# Reshaping a nanobody against an I42 family protein from Rosenbergiella

A tryptophan, with its broad indole ring, stands out in a site otherwise made of aliphatic, polar and charged residues, most of them on strands. It belongs to the target, a protease inhibitor I42 family protein from Rosenbergiella, and the sequence shown may be just one domain. Every structure and binding verdict here came from computation, and none from experiment.

Target: MNRYTMIIAGIAMLLSLPALATDQKQRLEGVEGQLVQLVVASHPTTGYQWMIKQLPKQLIFISADHQHPENCPKGAVGCPTQQTFTFIAQQKGSADLQLIYGRSFDKASWKVETVAVTIK

Starting nanobody: DVQLVESGGGLVQPGGSLRLSCAASGDISSPLSVGWYRQAPGKQRELVATISSGGSTNYADSVKGRFTISRDNAKNTVYLQMNSLRPEDTAVYYCNADVPLRPGMRVLYWGQGTLVTVSS

Predicted structure:
Amino acid sequence: MNRYTMIIAGIAMLLSLPALATDQKQRLEGVEGQLVQLVVASHPTTGYQWMIKQLPKQLIFISADHQHPENCPKGAVGCPTQQTFTFIAQQKGSADLQLIYGRSFDKASWKVETVAVTIK
Amino acid sequence: DVQLVESGGGLVQPGGSLRLSCAASGDISSPLSVGWYRQAPGKQRELVATISSGGSTNYADSVKGRFTISRDNAKNTVYLQMNSLRPEDTAVYYCNADVPLRPGMRVLYWGQGTLVTVSS
């Protein structure tokens, strides 16, 4: 006595789905002359790191640094680190910054990430 | 875009008080996480205080009990109330904002700084 199934077709007009799309701006914004830092999570002990594929002319690259989290247990492997890319916004305009996440010698691992850039 | 403007710096006698402001402007959809940093001549920039988007605060040991960070979300402004000022508090004070772009990627924006001089 465990069989029940009823499928009612044609009630689509009673279902209202909320609009879940949020128009979030996912871009690096800056003002000409401003120092801007992009901070990304990485796993360098697995050989994975972020690399710059294409730097737009609106940005001057200054440095890339790695930081280990202070709360990583001693002797642990695979703790995430942070890479910090430091730029100067040198020129107004909009362009794309292209990054690669992957292992340097394994092109099959590469994933291109694009960051829209707007400098005012 | 996120633009940060510090104000409220100046010359003050030891034991005096100043209130710094960090006003964030531009297309801001949520409260920012903000940090105050300072850099004295010949020294590295150091963290002074932070306030998260949820209002949680943290302080450097050197300023605990003397400095108070607070926020006014309606104005998108963060304040640093500095009391009992000492000559070693002399520095350029910077605010920064931490803006997430996507999971594992965030941008740090810096203001231009405001000078605080504590001297008789």

Numbering runs sequentially along each chain and follows no antibody scheme. In the starting model, the binder's CDR3 loop lay along a target strand, with G104, R106 and L108 making backbone hydrogen bonds to target A41, V39 and Q37. Binder M105 rested against the tryptophan, target W50. Each mutant was made from the working design, the best so far, and compared with it.

## V to S at position 107, Y to S at position 109

Two serines in CDR3 were predicted to diminish binding sharply, and the starting sequence remained the working design. V107 had packed against target L28, while Y109 had packed against target E29 and V36 and hydrogen-bonded to the E29 backbone. No reliable pose emerged, perhaps because serine offers so little nonpolar surface.

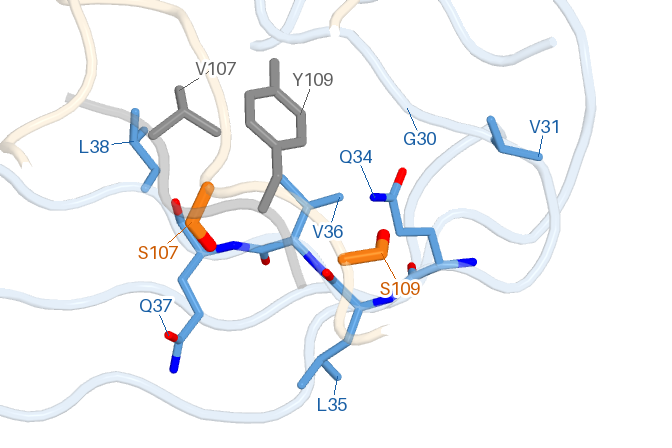
Serines at 107 and 109, overlaid on the earlier pose near target Q34 to L38, with old side chains gray, new ones orange and target residues blue. The close-ups each come from a single predicted structure, whose polar contacts are dashed; the description keeps to bonds found in a majority of the models.

## R to Y at position 102, Y to I at position 109

This CDR3 pair was computed to be highly unfavorable and was dropped. Tyrosine lacks the charge behind R102's salt bridge to target E113, and isoleucine lacks Y109's ring and hydroxyl. Without a dependable pose, neither explanation could be checked.

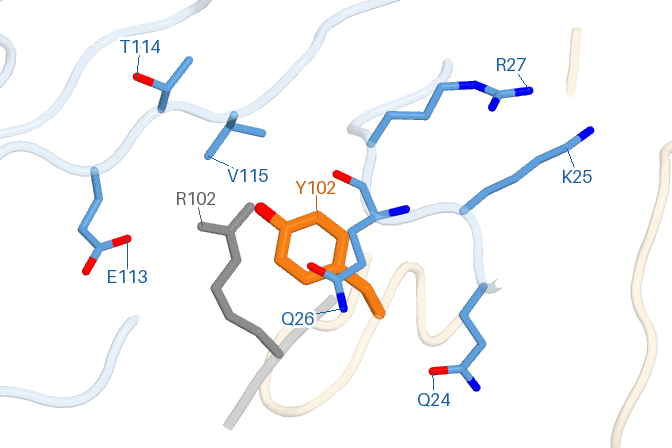
R to Y at position 102, overlaid on the earlier pose near target Q24 to R27 and E113.

## L to Y at position 101, G to Q at position 104

The modelled interface deteriorated with these larger CDR3 residues, so neither was kept. Y101 retained leucine's packing on target Q26 and R27, adding contact with V115 and a hydrogen bond to the Q26 backbone. Q104 still bonded to target A41. However, the pose shifted, and binder D1 and Y109 lost their hydrogen bonds to target E29, which may have outweighed the local gains.

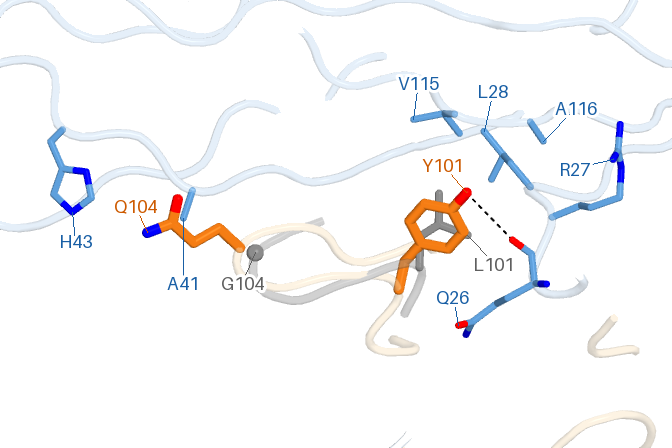
Tyrosine at 101 and glutamine at 104, with target Q26, R27, A41 and V115.

## L to G at position 101

Removing this CDR3 side chain was predicted to boost binding, and the mutant became the working design. Glycine gave up leucine's packing and only grazed target Q26. Its neighbor R102 traded a hydrogen bond to the target T114 backbone for one to the Q24 backbone and packed on K25, while binder V2 gained a hydrogen bond to target Q34. Glycine's small size and flexibility probably let the loop settle differently.

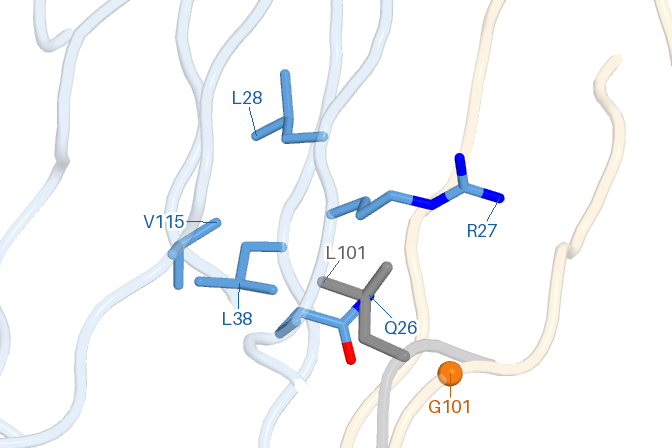
L to G at position 101, beside target Q26, R27 and L28.

## R to H at position 102, V to I at position 107

This CDR3 mutant was predicted to bind far worse and was discarded. R102 had lain along target K25 and Q26, hydrogen-bonding to Q24 and Q26, whereas V107 had only brushed target L28, L38 and their neighbors. The model found no convincing pose, leaving the two changes' effects unresolved.

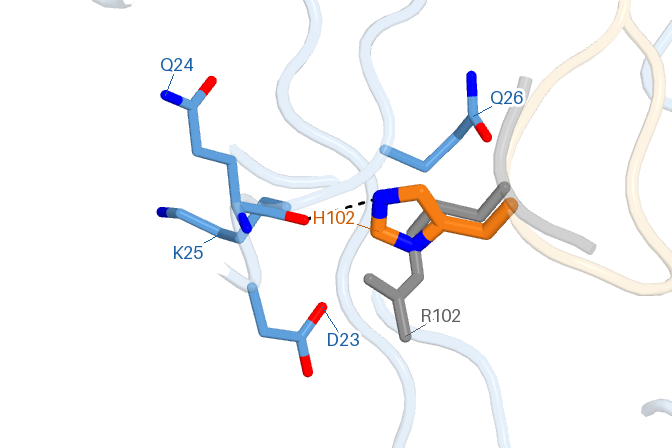
R to H at position 102, beside target D23 to Q26.

## R to Q at position 102, G to W at position 104

Together these changes were predicted to destabilize the complex severely, and both were rejected. No trustworthy pose remained. Glutamine shortened the side chain lying along target K25 and Q26, and tryptophan may have crowded the spot where G104's backbone met target A41.

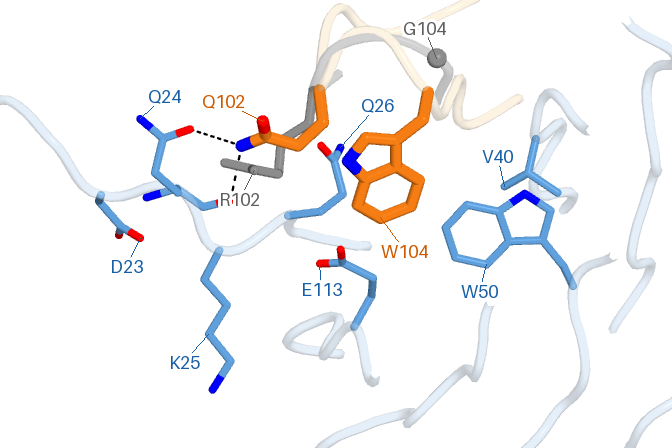
Glutamine at 102 and tryptophan at 104, with target Q24 to Q26, V40 and W50.

## L to N at position 32, S to T at position 56

These changes, in CDR1 and CDR2 respectively, were computed to be favorable and joined the working design. Neither position touched the target consistently before or after, so the contacts did not explain the gain.

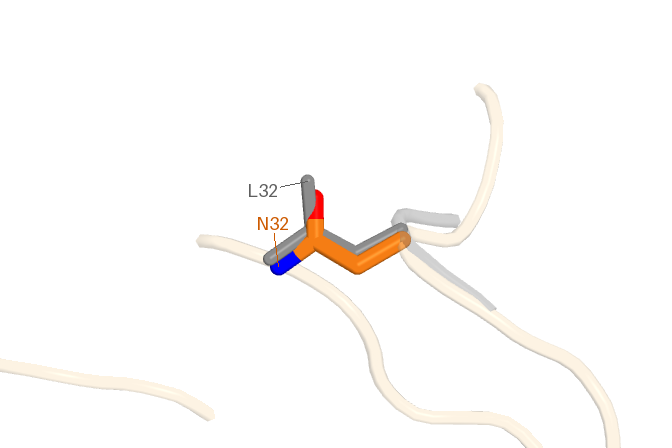
L to N at position 32, with no target residue near enough to draw.

## G to Y at position 101, Y to L at position 109

Predicted binding diminished steeply with this CDR3 pair, which was set aside. It put bulk back beside target Q26 and removed the hydroxyl that could bond to the target E29 backbone. Either might have mattered, but no pose was reliable enough to tell.

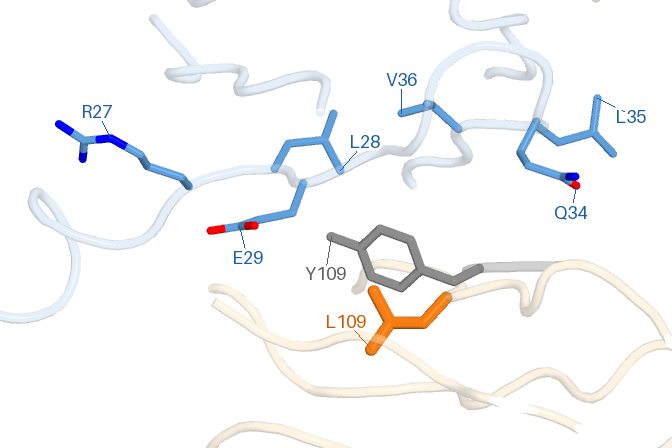
Y to L at position 109, near target L28, E29 and V36.

## P to Y at position 31, V to I at position 107

The modelled interface improved, and this CDR1 and CDR3 pair entered the working design. Position 31 made no stable target contact as either residue. Isoleucine, one carbon larger than valine, packed on target L28 and L38 where valine had only skimmed them. Binder V2 also gained a backbone hydrogen bond with target E29. Better hydrophobic filling is a plausible cause, though the tyrosine may have contributed.

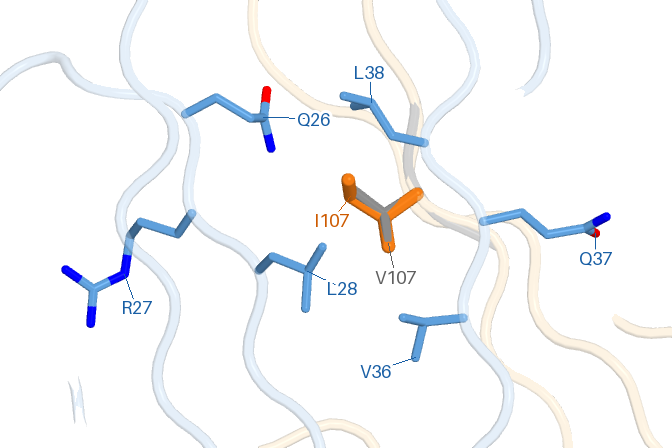
V to I at position 107, with target L28, V36 and L38.

## I to N at position 107, L to V at position 108

These adjacent CDR3 changes were computed to be unfavorable and were not retained. N107 hydrogen-bonded to target Q26 and the R27 backbone and still touched L28, but lost L38. The shorter V108 kept its backbone bond to target Q37 but no longer packed on V39. The new polar bonds apparently did not repay the lost packing.

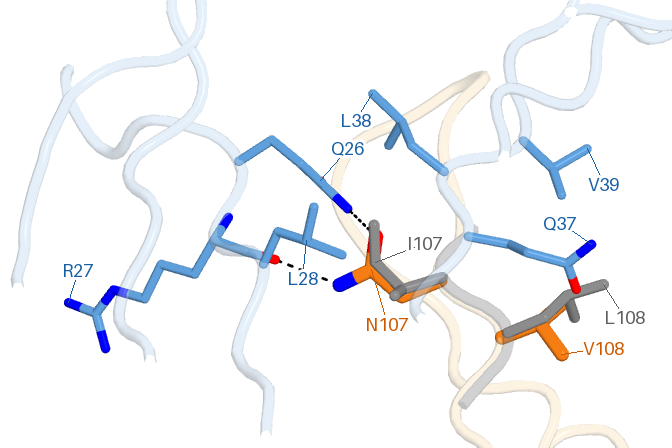
Asparagine at 107 and valine at 108, with target Q26 to L28 and Q37 to V39.

## M to Y at position 105

This single CDR3 change was predicted to destabilize the complex greatly, so methionine stayed. M105 had packed on target Q26, V40 and W50; tyrosine kept the first two and reached L38 but lost W50. Binder V2 and Q3 lost contacts too. A flexible methionine probably fitted against the indole in a way the rigid ring could not.

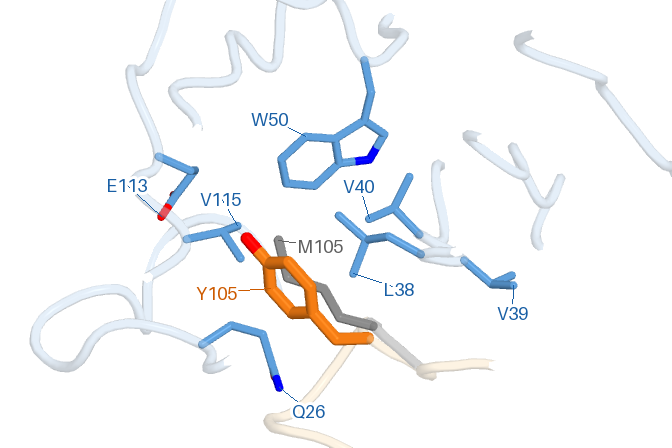
M to Y at position 105, among target Q26, L38, V40 and W50.

## G to S at position 104, Y to L at position 109

The modelled interface deteriorated badly, and the working design was unchanged. S104 preserved the backbone bond to target A41. L109 still packed on target V36 but lost both the packing and the hydrogen bond at E29. That made position 109 the likelier culprit, although serine was not tested alone.

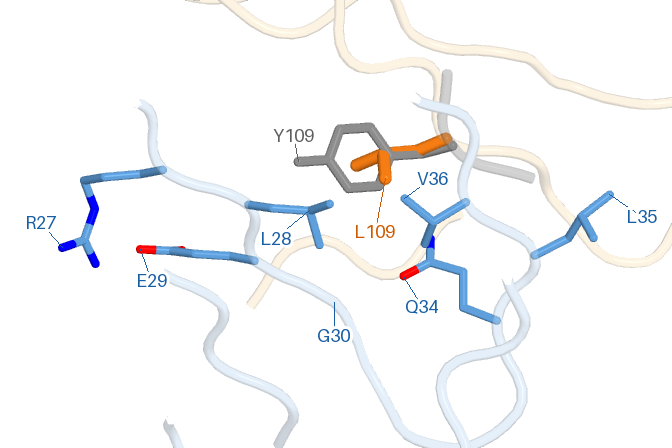
Y to L at position 109, beside target E29 and V36.

## R to D at position 106, L to F at position 108

This CDR3 mutant was predicted to bind much worse and went no further. Both backbone bonds to the target strand survived. The short aspartate, however, lost arginine's packing on target V39 and its hydrogen bond to Q82, while F108 packed on V39 but not Q37. Backbone pairing alone seemed insufficient.

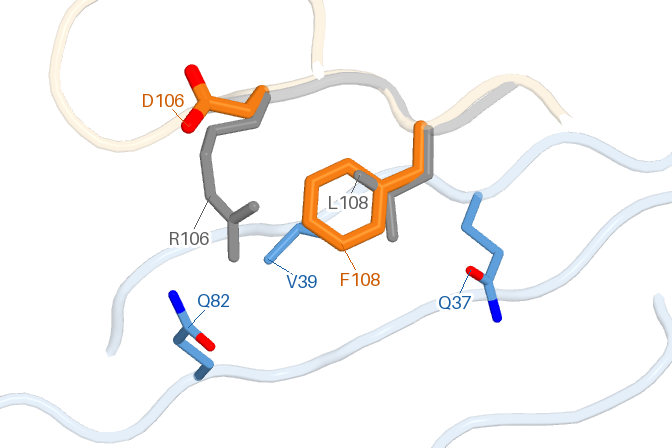
Aspartate at 106 and phenylalanine at 108, with target Q37, V39 and Q82.

## R to H at position 102, I to N at position 107

The pair was computed to be strongly unfavorable and was abandoned. H102 kept most of arginine's contacts, apart from packing on target Q24. N107 bonded to target Q26 and R27 but packed on neither L28 nor L38. The pose shifted and binder V2 and Q3 lost contacts, possibly because a hydrophobic anchor had gone.

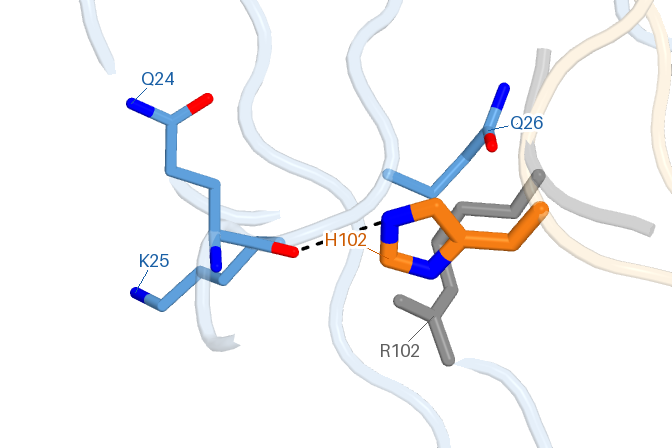
R to H at position 102, alongside target Q24, K25 and Q26.

## Y to H at position 109

Histidine alone was predicted to diminish binding drastically, so tyrosine was retained. The smaller, more polar ring scarcely reached target E29, losing the hydrogen bond to its backbone and the packing on V36. Binder V2 also lost its bonds to target E29 and Q34. Tyrosine's length and hydroxyl together probably secured this end of CDR3.

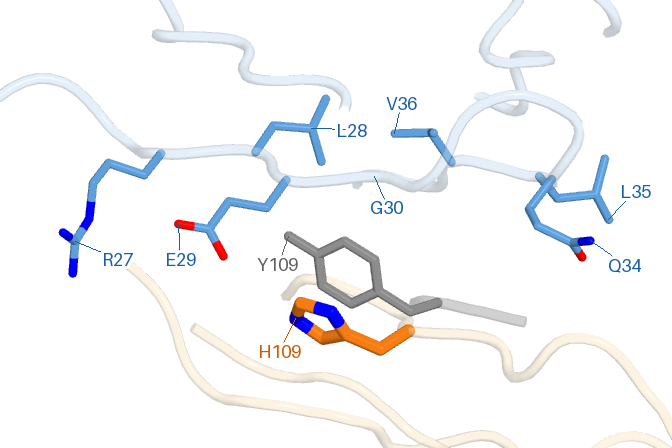
Y to H at position 109, near target E29, Q34 and V36.

## R to F at position 102, G to I at position 104

Two hydrophobic residues in CDR3 were predicted to destabilize the complex heavily, and neither was adopted. No credible pose was found. Phenylalanine may have suited polar target Q24 to Q26 poorly, and branched isoleucine may have restricted the backbone that had bonded to target A41.

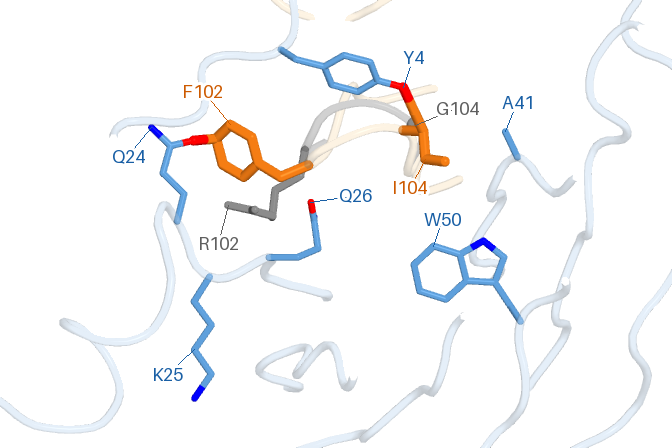
Phenylalanine at 102 and isoleucine at 104, with target Q24 to Q26, A41 and W50.

## G to V at position 101, I to V at position 107

With two valines in CDR3, the modelled interface deteriorated markedly, and the mutant was rejected. V101 packed on target Q26, but V107 lost L38 and kept only L28. Binder R102 regained its salt bridge to target E113 while losing its bond to the Q24 backbone, suggesting a partial return to the starting arrangement.

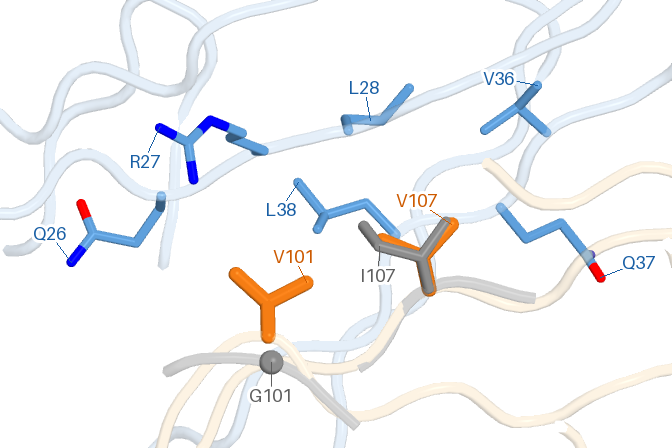
Valines at 101 and 107, near target Q26, L28 and L38.

## R to S at position 102, M to Q at position 105

This CDR3 pair was computed to be very unfavorable and was not carried forward. It yielded no dependable pose. Serine presumably lacked the length to cover target Q24 to Q26, and glutamine offered a polar amide where methionine had met target V40 and W50.

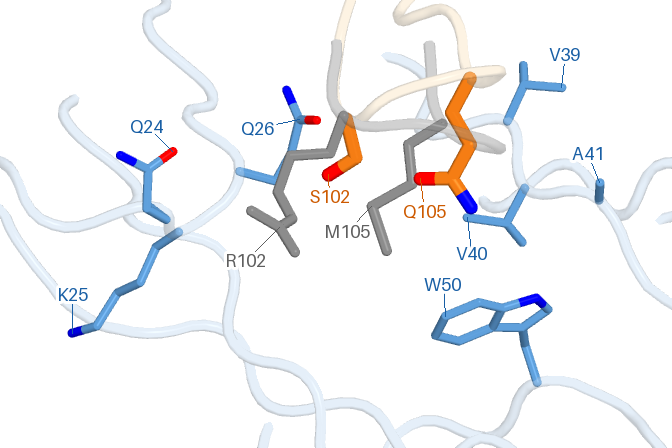
Serine at 102 and glutamine at 105, overlaid on the earlier pose near target Q24 to Q26, V40 and W50.

## G to A at position 101, L to F at position 108

This mutant was predicted to bind worse, leaving the working design in place. Alanine, like glycine, hardly met target Q26, and F108 kept leucine's contacts with target Q37 and V39. The losses fell on neighbors: binder R102 stopped packing on target Q24 and K25, and binder R106 on target V39. Added bulk at either position may have nudged them away.

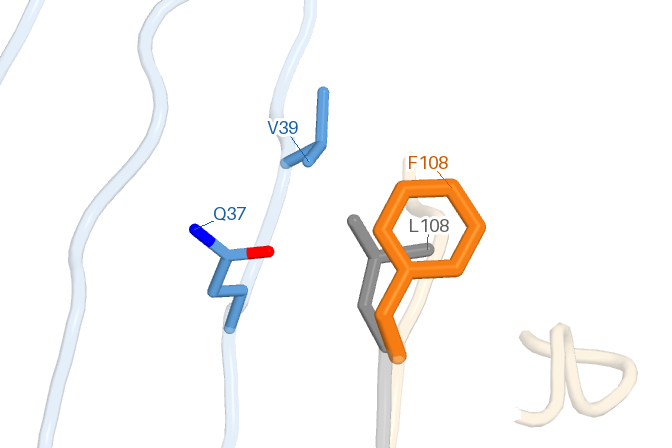
L to F at position 108, beside target Q37 and V39.

## The resulting design and what this target wants

The best design carried Y31, N32, T56, G101 and I107. It had a confidently modelled interface and was predicted to bind far better than the start.

Final nanobody: DVQLVESGGGLVQPGGSLRLSCAASGDISSYNSVGWYRQAPGKQRELVATISSGGTTNYADSVKGRFTISRDNAKNTVYLQMNSLRPEDTAVYYCNADVPGRPGMRILYWGQGTLVTVSS

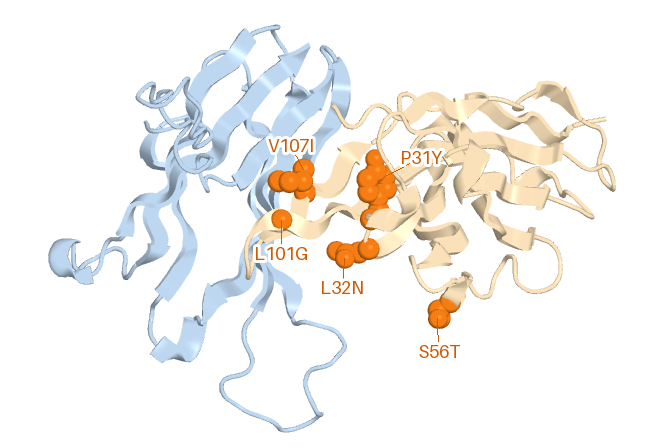
The final complex, with the target pale blue, the binder pale orange and side chains that differ from the start as orange spheres.

The predictions favored a CDR3 whose backbone paired with target A41, V39 and Q37 through binder positions 104, 106 and 108. Framework W110 extended that pairing to target L35, and binder V2 bonded to target E29 and Q34.

Single changes gave the firmest guidance: glycine at 101, flexible methionine at 105 against target V40 and W50, and tyrosine at 109 to span target V36 and the E29 backbone. Paired changes suggested hydrophobic isoleucine at 107 for target L28 and L38, leucine at 108 over Q37 and V39, long arginines at 102 and 106 for Q24 to Q26 and for Q82, and glycine at 104. The roles of binder Y31, N32 and T56 remained unexplained.

The predictions argued against bulk at 101 or 104, polar residues at 107, and any replacement tried at 102, 105 or 109. New hydrogen bonds or a restored salt bridge to target E113 did not rescue mutants that lost packing along the loop.